# Mutating an antibody Fv against an Asp23/Gls24 family protein

The target was an Asp23/Gls24 family envelope stress response protein from Lactobacillales.

Target sequence: MADKIEAYKHNQVQATGAIEIAPQVIENIAAATALQSKGVRAIKRANKTIQDVFQRDAGVILYQNDRNEMVLDMSVELYFGTAVIAVAQNIQSQVIDQVKYMTDITIDVVNVHVTNLYMEKASK

Starting heavy and light chains, each numbered sequentially: VH: EVQLVQSGAEVKKPGASVKVSCKASGYFFTRFSMHWVRQAPGQGLEWIGGIGGYNGKAIYRRKFQGRVTMTADTSTSTVYMELSSLRSEDTAVYYCARELLHRLDYWGQGTLVTVSS VL: DVQVTQSPSSLSASVGDRVTITCRSSQSALEDYGKSLLSWYLHKPGKAPQLLIYEASTRASGVPDRFSGSGSGTDFTLTISSLQPEDFATYYCMQIGIETYTFGQGTKVEIK

Predicted structure:
Amino acid sequence: MADKIEAYKHNQVQATGAIEIAPQVIENIAAATALQSKGVRAIKRANKTIQDVFQRDAGVILYQNDRNEMVLDMSVELYFGTAVIAVAQNIQSQVIDQVKYMTDITIDVVNVHVTNLYMEKASK
Amino acid sequence: EVQLVQSGAEVKKPGASVKVSCKASGYFFTRFSMHWVRQAPGQGLEWIGGIGGYNGKAIYRRKFQGRVTMTADTSTSTVYMELSSLRSEDTAVYYCARELLHRLDYWGQGTLVTVSS
Amino acid sequence: DVQVTQSPSSLSASVGDRVTITCRSSQSALEDYGKSLLSWYLHKPGKAPQLLIYEASTRASGVPDRFSGSGSGTDFTLTISSLQPEDFATYYCMQIGIETYTFGQGTKVEIK
């Protein structure tokens, strides 16, 4: 695998080898966590560009910025009527916590882009 | 830190092919696209095409369609651009550049390709 | 067939001058999150191009604050508020489209 993130090693784990986590694992954790949040309908970008041809799923991207911080850039669609800011903030905190819990990797920044509000079917 | 290291200068005759490499390090290679841009002497920058690191899918500017092939090797984090049926007007410096969220933020050092009889 | 034209093609200016370069496109720039997908690059002979501005107005990391970008739709502007000796270069805008990336023809900035 070309892309790897090493998990934090406990001080006593120096002789047993390395643990490497692919960035798509982190992205999948983030997507799953967001989808379990109330009000979130989907993880996807709003607009198509030529970049969409190069990427299978551009709704979540993990990268390091110039300050060497781990950044998750997430695009979400919410149900109409959702408390947008509150849900977005909950996604940020839940994603950081879940990634830390599952992988011991610290995400420094989670950017949440609300790309659309989904209108449910009209009332009966 | 992000680094893109390209293969060395090439001298070719018309009708030959050239294959330029771009080895990436310091970032999640499979999560981003890589683009090739050239500059012929006295000319501006010209986008040739791009390739996705994850899916290996490439798109080429129409004028290069049929003469250019881009490939990605995820095991070595290396992108290749092959340009065939070379002409003297293909003499240029060829750059690879990584795209992050709609911008070309890191560039290779450039590879001079000279096509002369 | 997107065409991107920069103005002027070249200019001469003194250290300390305010310099303005425009980029005009035959098609409106695509947007993402309300930001126009247009970027500006600096290119000096013998060196790789350098990203200056992305999303029309966002300065890339390490780029001095004398560089700024503005505009939307088909018209964009790069401004250098106080030209420095190291700013002589050729400047390019680049527009991201659905099928291609298109550079402007470039603007050469010469310092007297």

All structures and outcomes here are computed predictions, not laboratory measurements.

## The heavy chain at CDR-H2 and CDR-H3

The first variant changed I to L at heavy position 59. According to the prediction, it bound about as well as the starting design, which remained the baseline. In CDR-H2, I59 had rested against target I50, V53 and F54. Leucine lost V53 but kept the others, apparently serving this hydrophobic patch equally well.

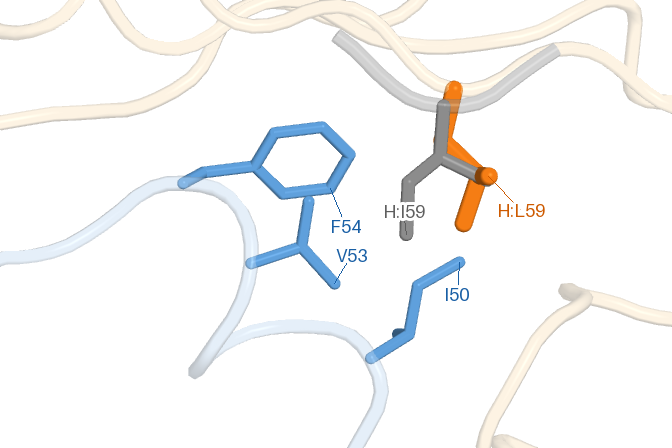
I to L at heavy position 59, with the old side chain in gray, the new one in orange, and target I50, V53 and F54 in blue. Each close-up shows one of several predicted models, with close polar atoms joined by dashes; a bond that most other predictions lack is treated as absent in the text.

After L to F at heavy position 100, predicted affinity was roughly level with the baseline, which stayed unchanged. Both side chains reached from CDR-H3 to target Y63, and the aromatic ring found no additional partner.

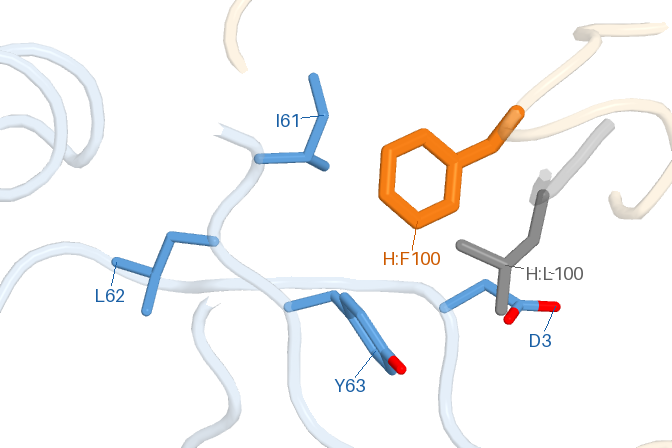
L to F at heavy position 100, with target I61, L62 and Y63.

The next variant carried E to L at heavy position 99. It was predicted to be the stronger binder and became the baseline. In CDR-H3, glutamate had only grazed target Q51, whereas leucine settled against it. Heavy T30 gained hydrogen bonds to target E6, although the heavy H102 side chain lost those to target T49 and Q51. Removing a charge with no salt-bridge partner on the target may have made this surface easier to bury.

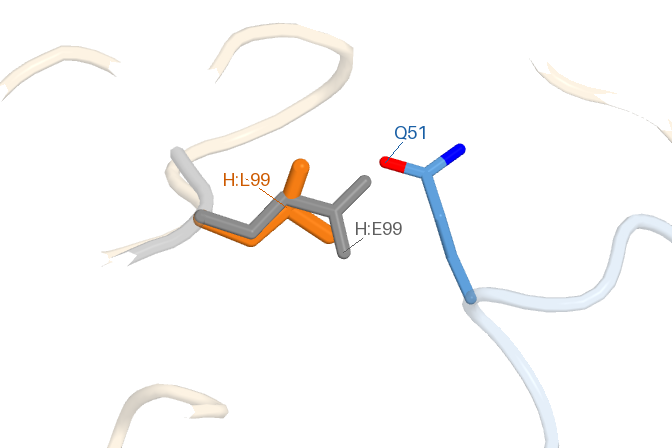
E to L at heavy position 99, with target Q51.

## The loops facing target P23, Q51 and their surroundings

Changing F to N at heavy position 28 and Y to D at heavy position 54 left a weaker predicted binder, and neither mutation was kept. In CDR-H1, F28 had covered target E6, A7, Y8 and P23, but asparagine reached only P23, and the loop's hydrogen bonds to target E6 disappeared. Heavy D54 replaced the tyrosine's contact with target R56 by a salt bridge, which evidently did not rescue the pair.

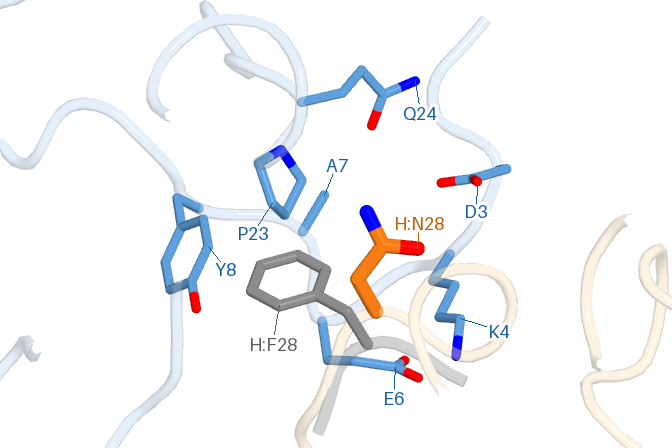
F to N at heavy position 28, with target E6, A7, Y8 and P23.

Another variant combined F to E at heavy position 28 with R to N at heavy position 31. According to the prediction, it bound worse than the baseline and was dropped. Heavy E28 gave up the ring's contacts and placed a negative charge near target E6. Heavy N31 hydrogen-bonded to target Y8 but lost the arginine's salt bridge to target E27. Either mutation could have contributed.

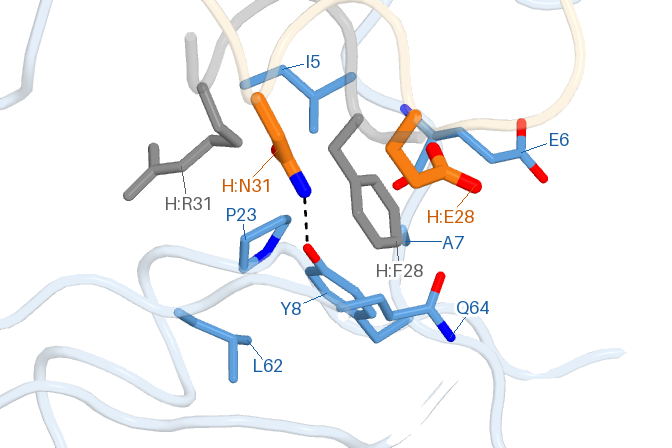
F to E at heavy position 28 and R to N at heavy position 31, with target E6, Y8 and P23.

After H to K at heavy position 102, the binder showed a predicted loss in affinity, so histidine stayed. H102 had made a backbone hydrogen bond to target Q51, which lysine scarcely reached. Heavy F28 also changed partners, so the cost may have extended beyond CDR-H3.

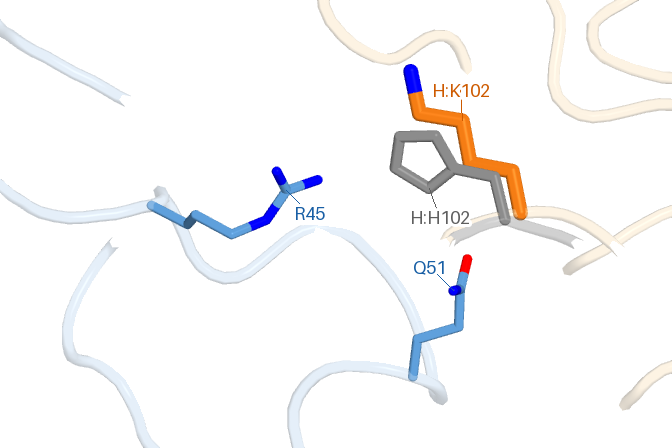
H to K at heavy position 102, with target R45 and Q51.

A variant with F to W at heavy position 28 and R to L at heavy position 31 was built from the baseline. It was the stronger binder in the prediction, and both mutations were carried forward. The Fv shifted on the target, setting W28 among target Y8, P23, I26, L62 and M70, with a backbone hydrogen bond to Q64. Heavy L31 lay against target P23, L62, Y63 and Q64, shedding both the arginine's salt bridge to E27 and its closeness to the positive R56. Broader hydrophobic burial probably outweighed the lost polar bonds, though the credit belongs to the pair.

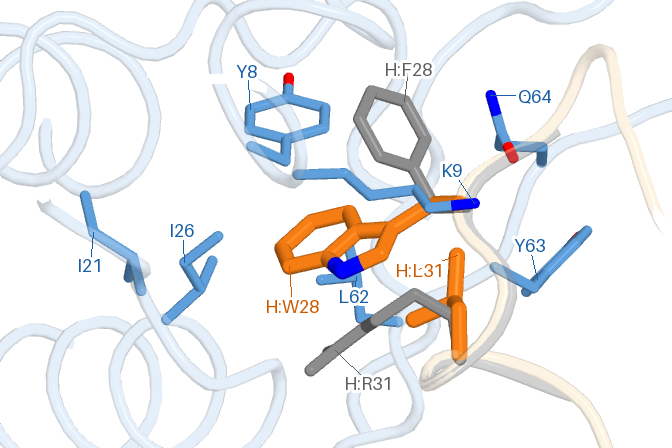
F to W at heavy position 28 and R to L at heavy position 31, with the old binder overlaid on the new pose beside target Y8, I26, L62, Y63 and Q64.

Changing Y to G at heavy position 54 and I to E at light position 98 left predicted binding about the same, and the baseline stood. Glycine gave up the tyrosine's contacts with target A22, P23 and Q24. In CDR-L3, position 98 kept its hydrogen bond to target I50, a link between backbones that does not directly involve the side chain.

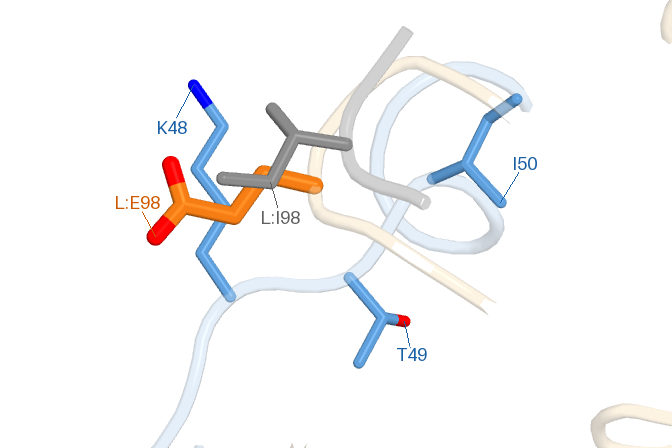
I to E at light position 98, with target K48, T49 and I50.

The following variant paired S to Y at heavy position 33 with N to F at heavy position 55. It was computed to bind worse than the baseline and was set aside. Position 33 still met target F54, and position 55 remained peripheral. Heavy W47 and I59 both lost target I50, suggesting that the added bulk disturbed the neighboring fit.

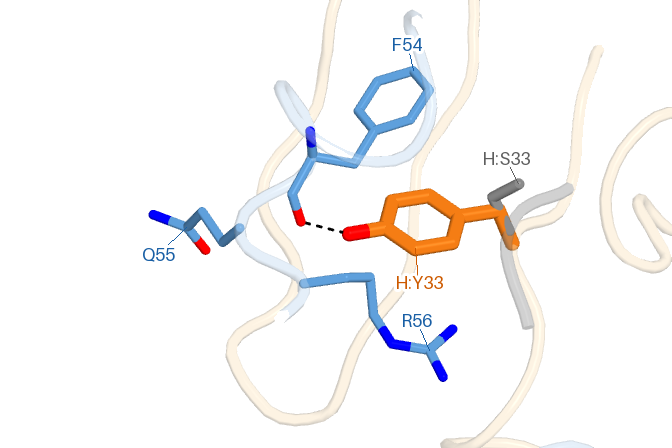
S to Y at heavy position 33, with target F54, Q55 and R56.

After W to T at heavy position 28 and F to D at heavy position 32, predicted affinity fell far below the baseline, which was retained. Threonine exchanged the tryptophan's hydrophobic cluster for hydrogen bonds to target E6. Aspartate lost the phenylalanine's contact with target Q64 and only brushed K4. The Fv also moved, suggesting that one or both rings had helped to position it.

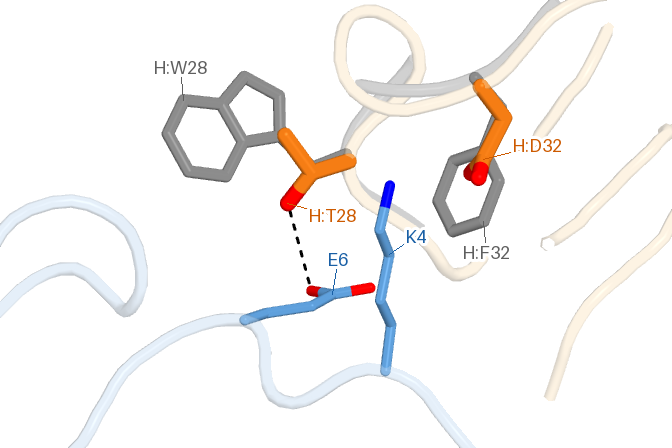
W to T at heavy position 28 and F to D at heavy position 32, with the old binder overlaid on the new pose beside target K4 and E6.

## The patches around target I50 and Q64

Next, Y to L at light position 101 was introduced into the baseline. This variant was the stronger predicted binder and took its place. Both CDR-L3 residues touched target I50, so the direct contact did not explain the gain. Leucine may have let other loops settle: heavy L101 reached target Q51 and light Y33 hydrogen-bonded to target R45, although some contacts elsewhere were lost.

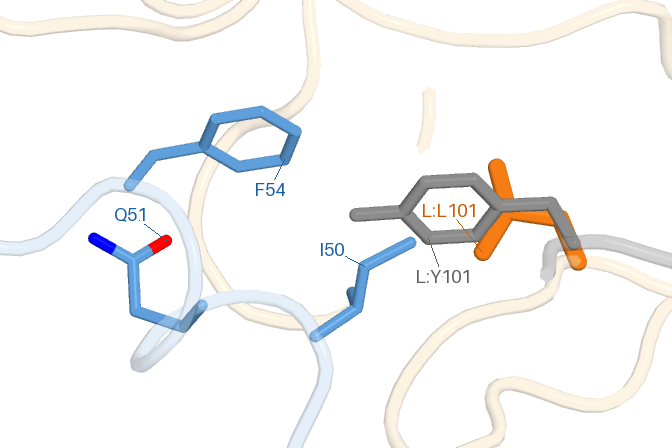
Y to L at light position 101, with target I50, Q51 and F54.

Changing W to P at heavy position 28 weakened predicted binding, so tryptophan stayed. Proline touched target A2 and Q64 but lost the hydrophobic cluster and the backbone hydrogen bond. This single mutation supported a role for W28 itself.

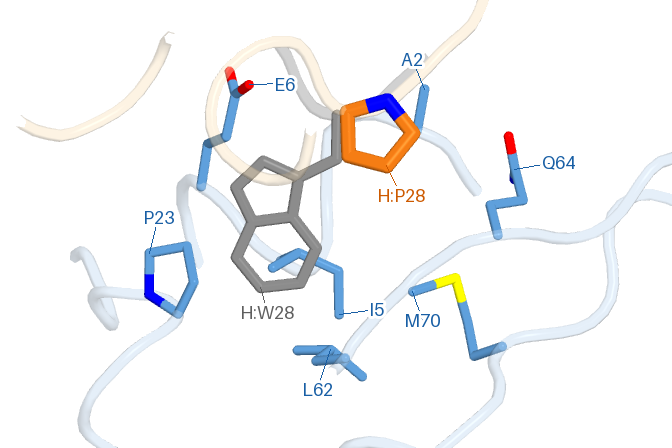
W to P at heavy position 28, with target A2, P23, L62, Q64 and M70.

One variant joined Y to N at heavy position 27 with I to D at light position 96. According to the prediction, it bound far worse than the baseline and was discarded. Heavy Y27 had only skimmed the target, but in this variant its neighbor W28 lost target I26 and the bond to Q64. Light D96 largely withdrew from target I50, a nonpolar partner better suited to isoleucine. The two effects could not be separated.

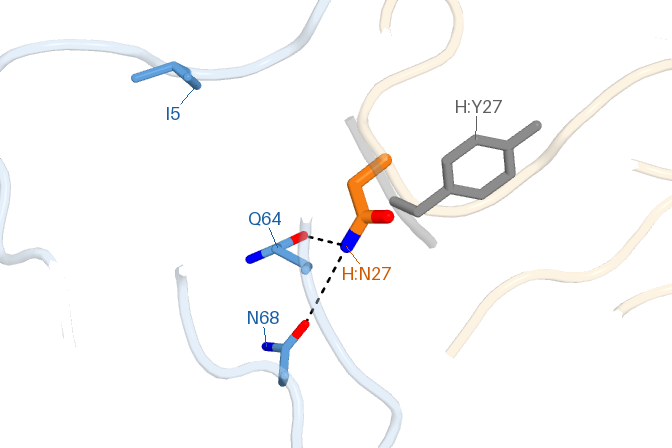
Y to N at heavy position 27, with target I5, Q64 and N68.

After L to Q at light position 101, the binder lost predicted affinity, and leucine was kept. Glutamine still touched target I50, so the contacts alone gave no explanation. Burying a polar amide against a hydrocarbon side chain was a plausible cost.

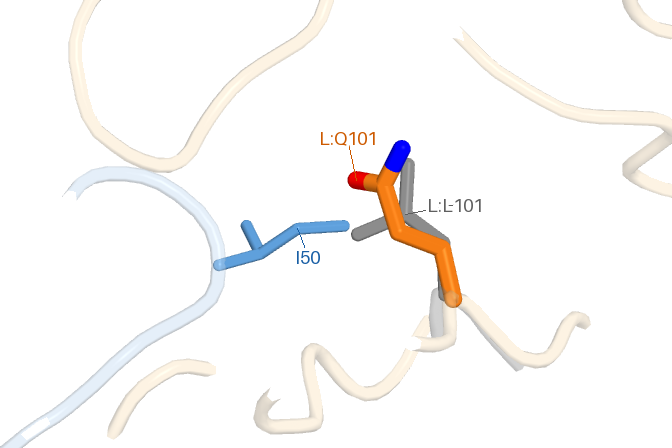
L to Q at light position 101, with target I50.

## The loops along the target's strands

A variant with Y to Q at light position 33 was then built. It was predicted to be weaker than the baseline and was not adopted. The CDR-L1 tyrosine had hydrogen-bonded to target R45 and lain against D73 and H113. Glutamine bonded to target S75 and H113, but light L30 and L37 lost target T49, and light G97 lost its backbone bond to target I50. The new hydrogen bonds apparently could not replace the ring's support.

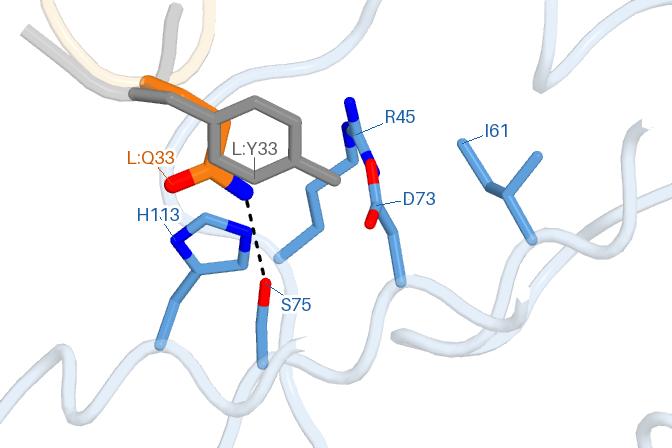
Y to Q at light position 33, with target R45, D73, S75 and H113.

Changing Y to T at heavy position 27 and L to V at heavy position 101 left a far weaker predicted binder, and the baseline held. The shorter valine kept target Y63 but no longer reached Q51 or I61. Heavy T27 made little contact, while heavy W28, L31 and F32 lost interactions with target Q64. Both variants lacking heavy Y27 thus loosened CDR-H1, hinting at a supporting role that neither isolated.

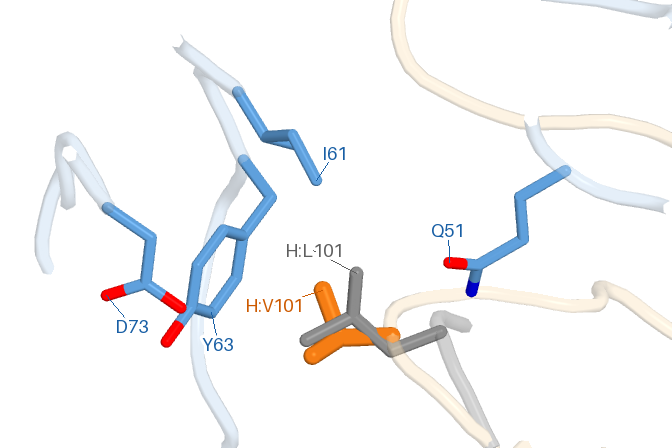
L to V at heavy position 101, with target Q51, I61 and Y63.

A further variant combined W to V at heavy position 28 with L to N at light position 37. It was computed to bind worse than the baseline and was not kept. Valine preserved the backbone bond to target Q64 and touched I5, but missed the hydrophobic cluster. In CDR-L1, asparagine retained little of the leucine's contact with target T49. Either loss may have mattered.

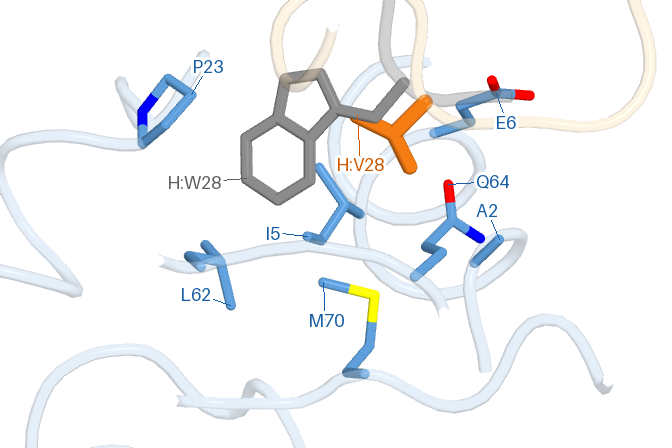
W to V at heavy position 28, with target I5, P23, L62, Q64 and M70.

## The whole interface

The best design carried W28, L31 and L99 in the heavy chain and L101 in the light chain. It was predicted to bind far better than the start, with a confidently modelled interface.

Final sequence: VH: EVQLVQSGAEVKKPGASVKVSCKASGYWFTLFSMHWVRQAPGQGLEWIGGIGGYNGKAIYRRKFQGRVTMTADTSTSTVYMELSSLRSEDTAVYYCARLLLHRLDYWGQGTLVTVSS VL: DVQVTQSPSSLSASVGDRVTITCRSSQSALEDYGKSLLSWYLHKPGKAPQLLIYEASTRASGVPDRFSGSGSGTDFTLTISSLQPEDFATYYCMQIGIETLTFGQGTKVEIK

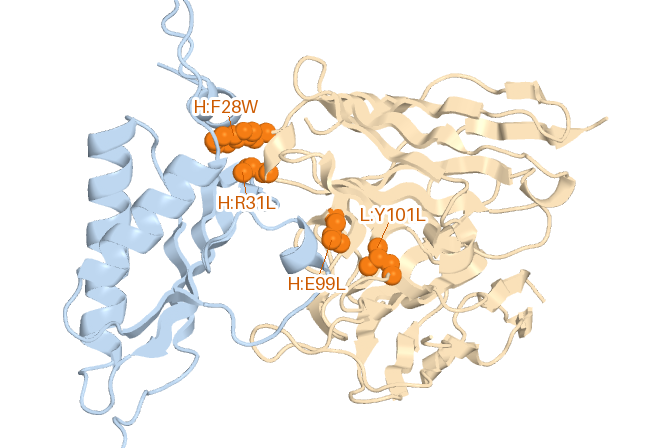
The final complex, with the target in pale blue, the binder in pale orange, and side chains that differ from the start as orange spheres.

In the heavy chain, the predictions favored a large aromatic residue at position 28, with tryptophan reaching target Y8, P23, I26, L62 and M70 when paired with leucine at 31. They also favored leucine over glutamate at heavy 99, beside target Q51. In the light chain, they favored leucine at 101 against target I50 and tyrosine at 33 near target R45 and H113. Paired mutations gave less direct support for keeping aromatic heavy Y27 and F32, and aliphatic heavy L101, light L37 and light I96.

Heavy positions 59 and 100 tolerated the hydrophobic exchanges tried, and heavy 54 and light 98 tolerated a joint change. The changes to avoid, by these predictions, were small or polar residues at heavy 28, lysine at heavy 102, added bulk at heavy 33 and 55 together, and polar replacements for the side chains lying against target I50.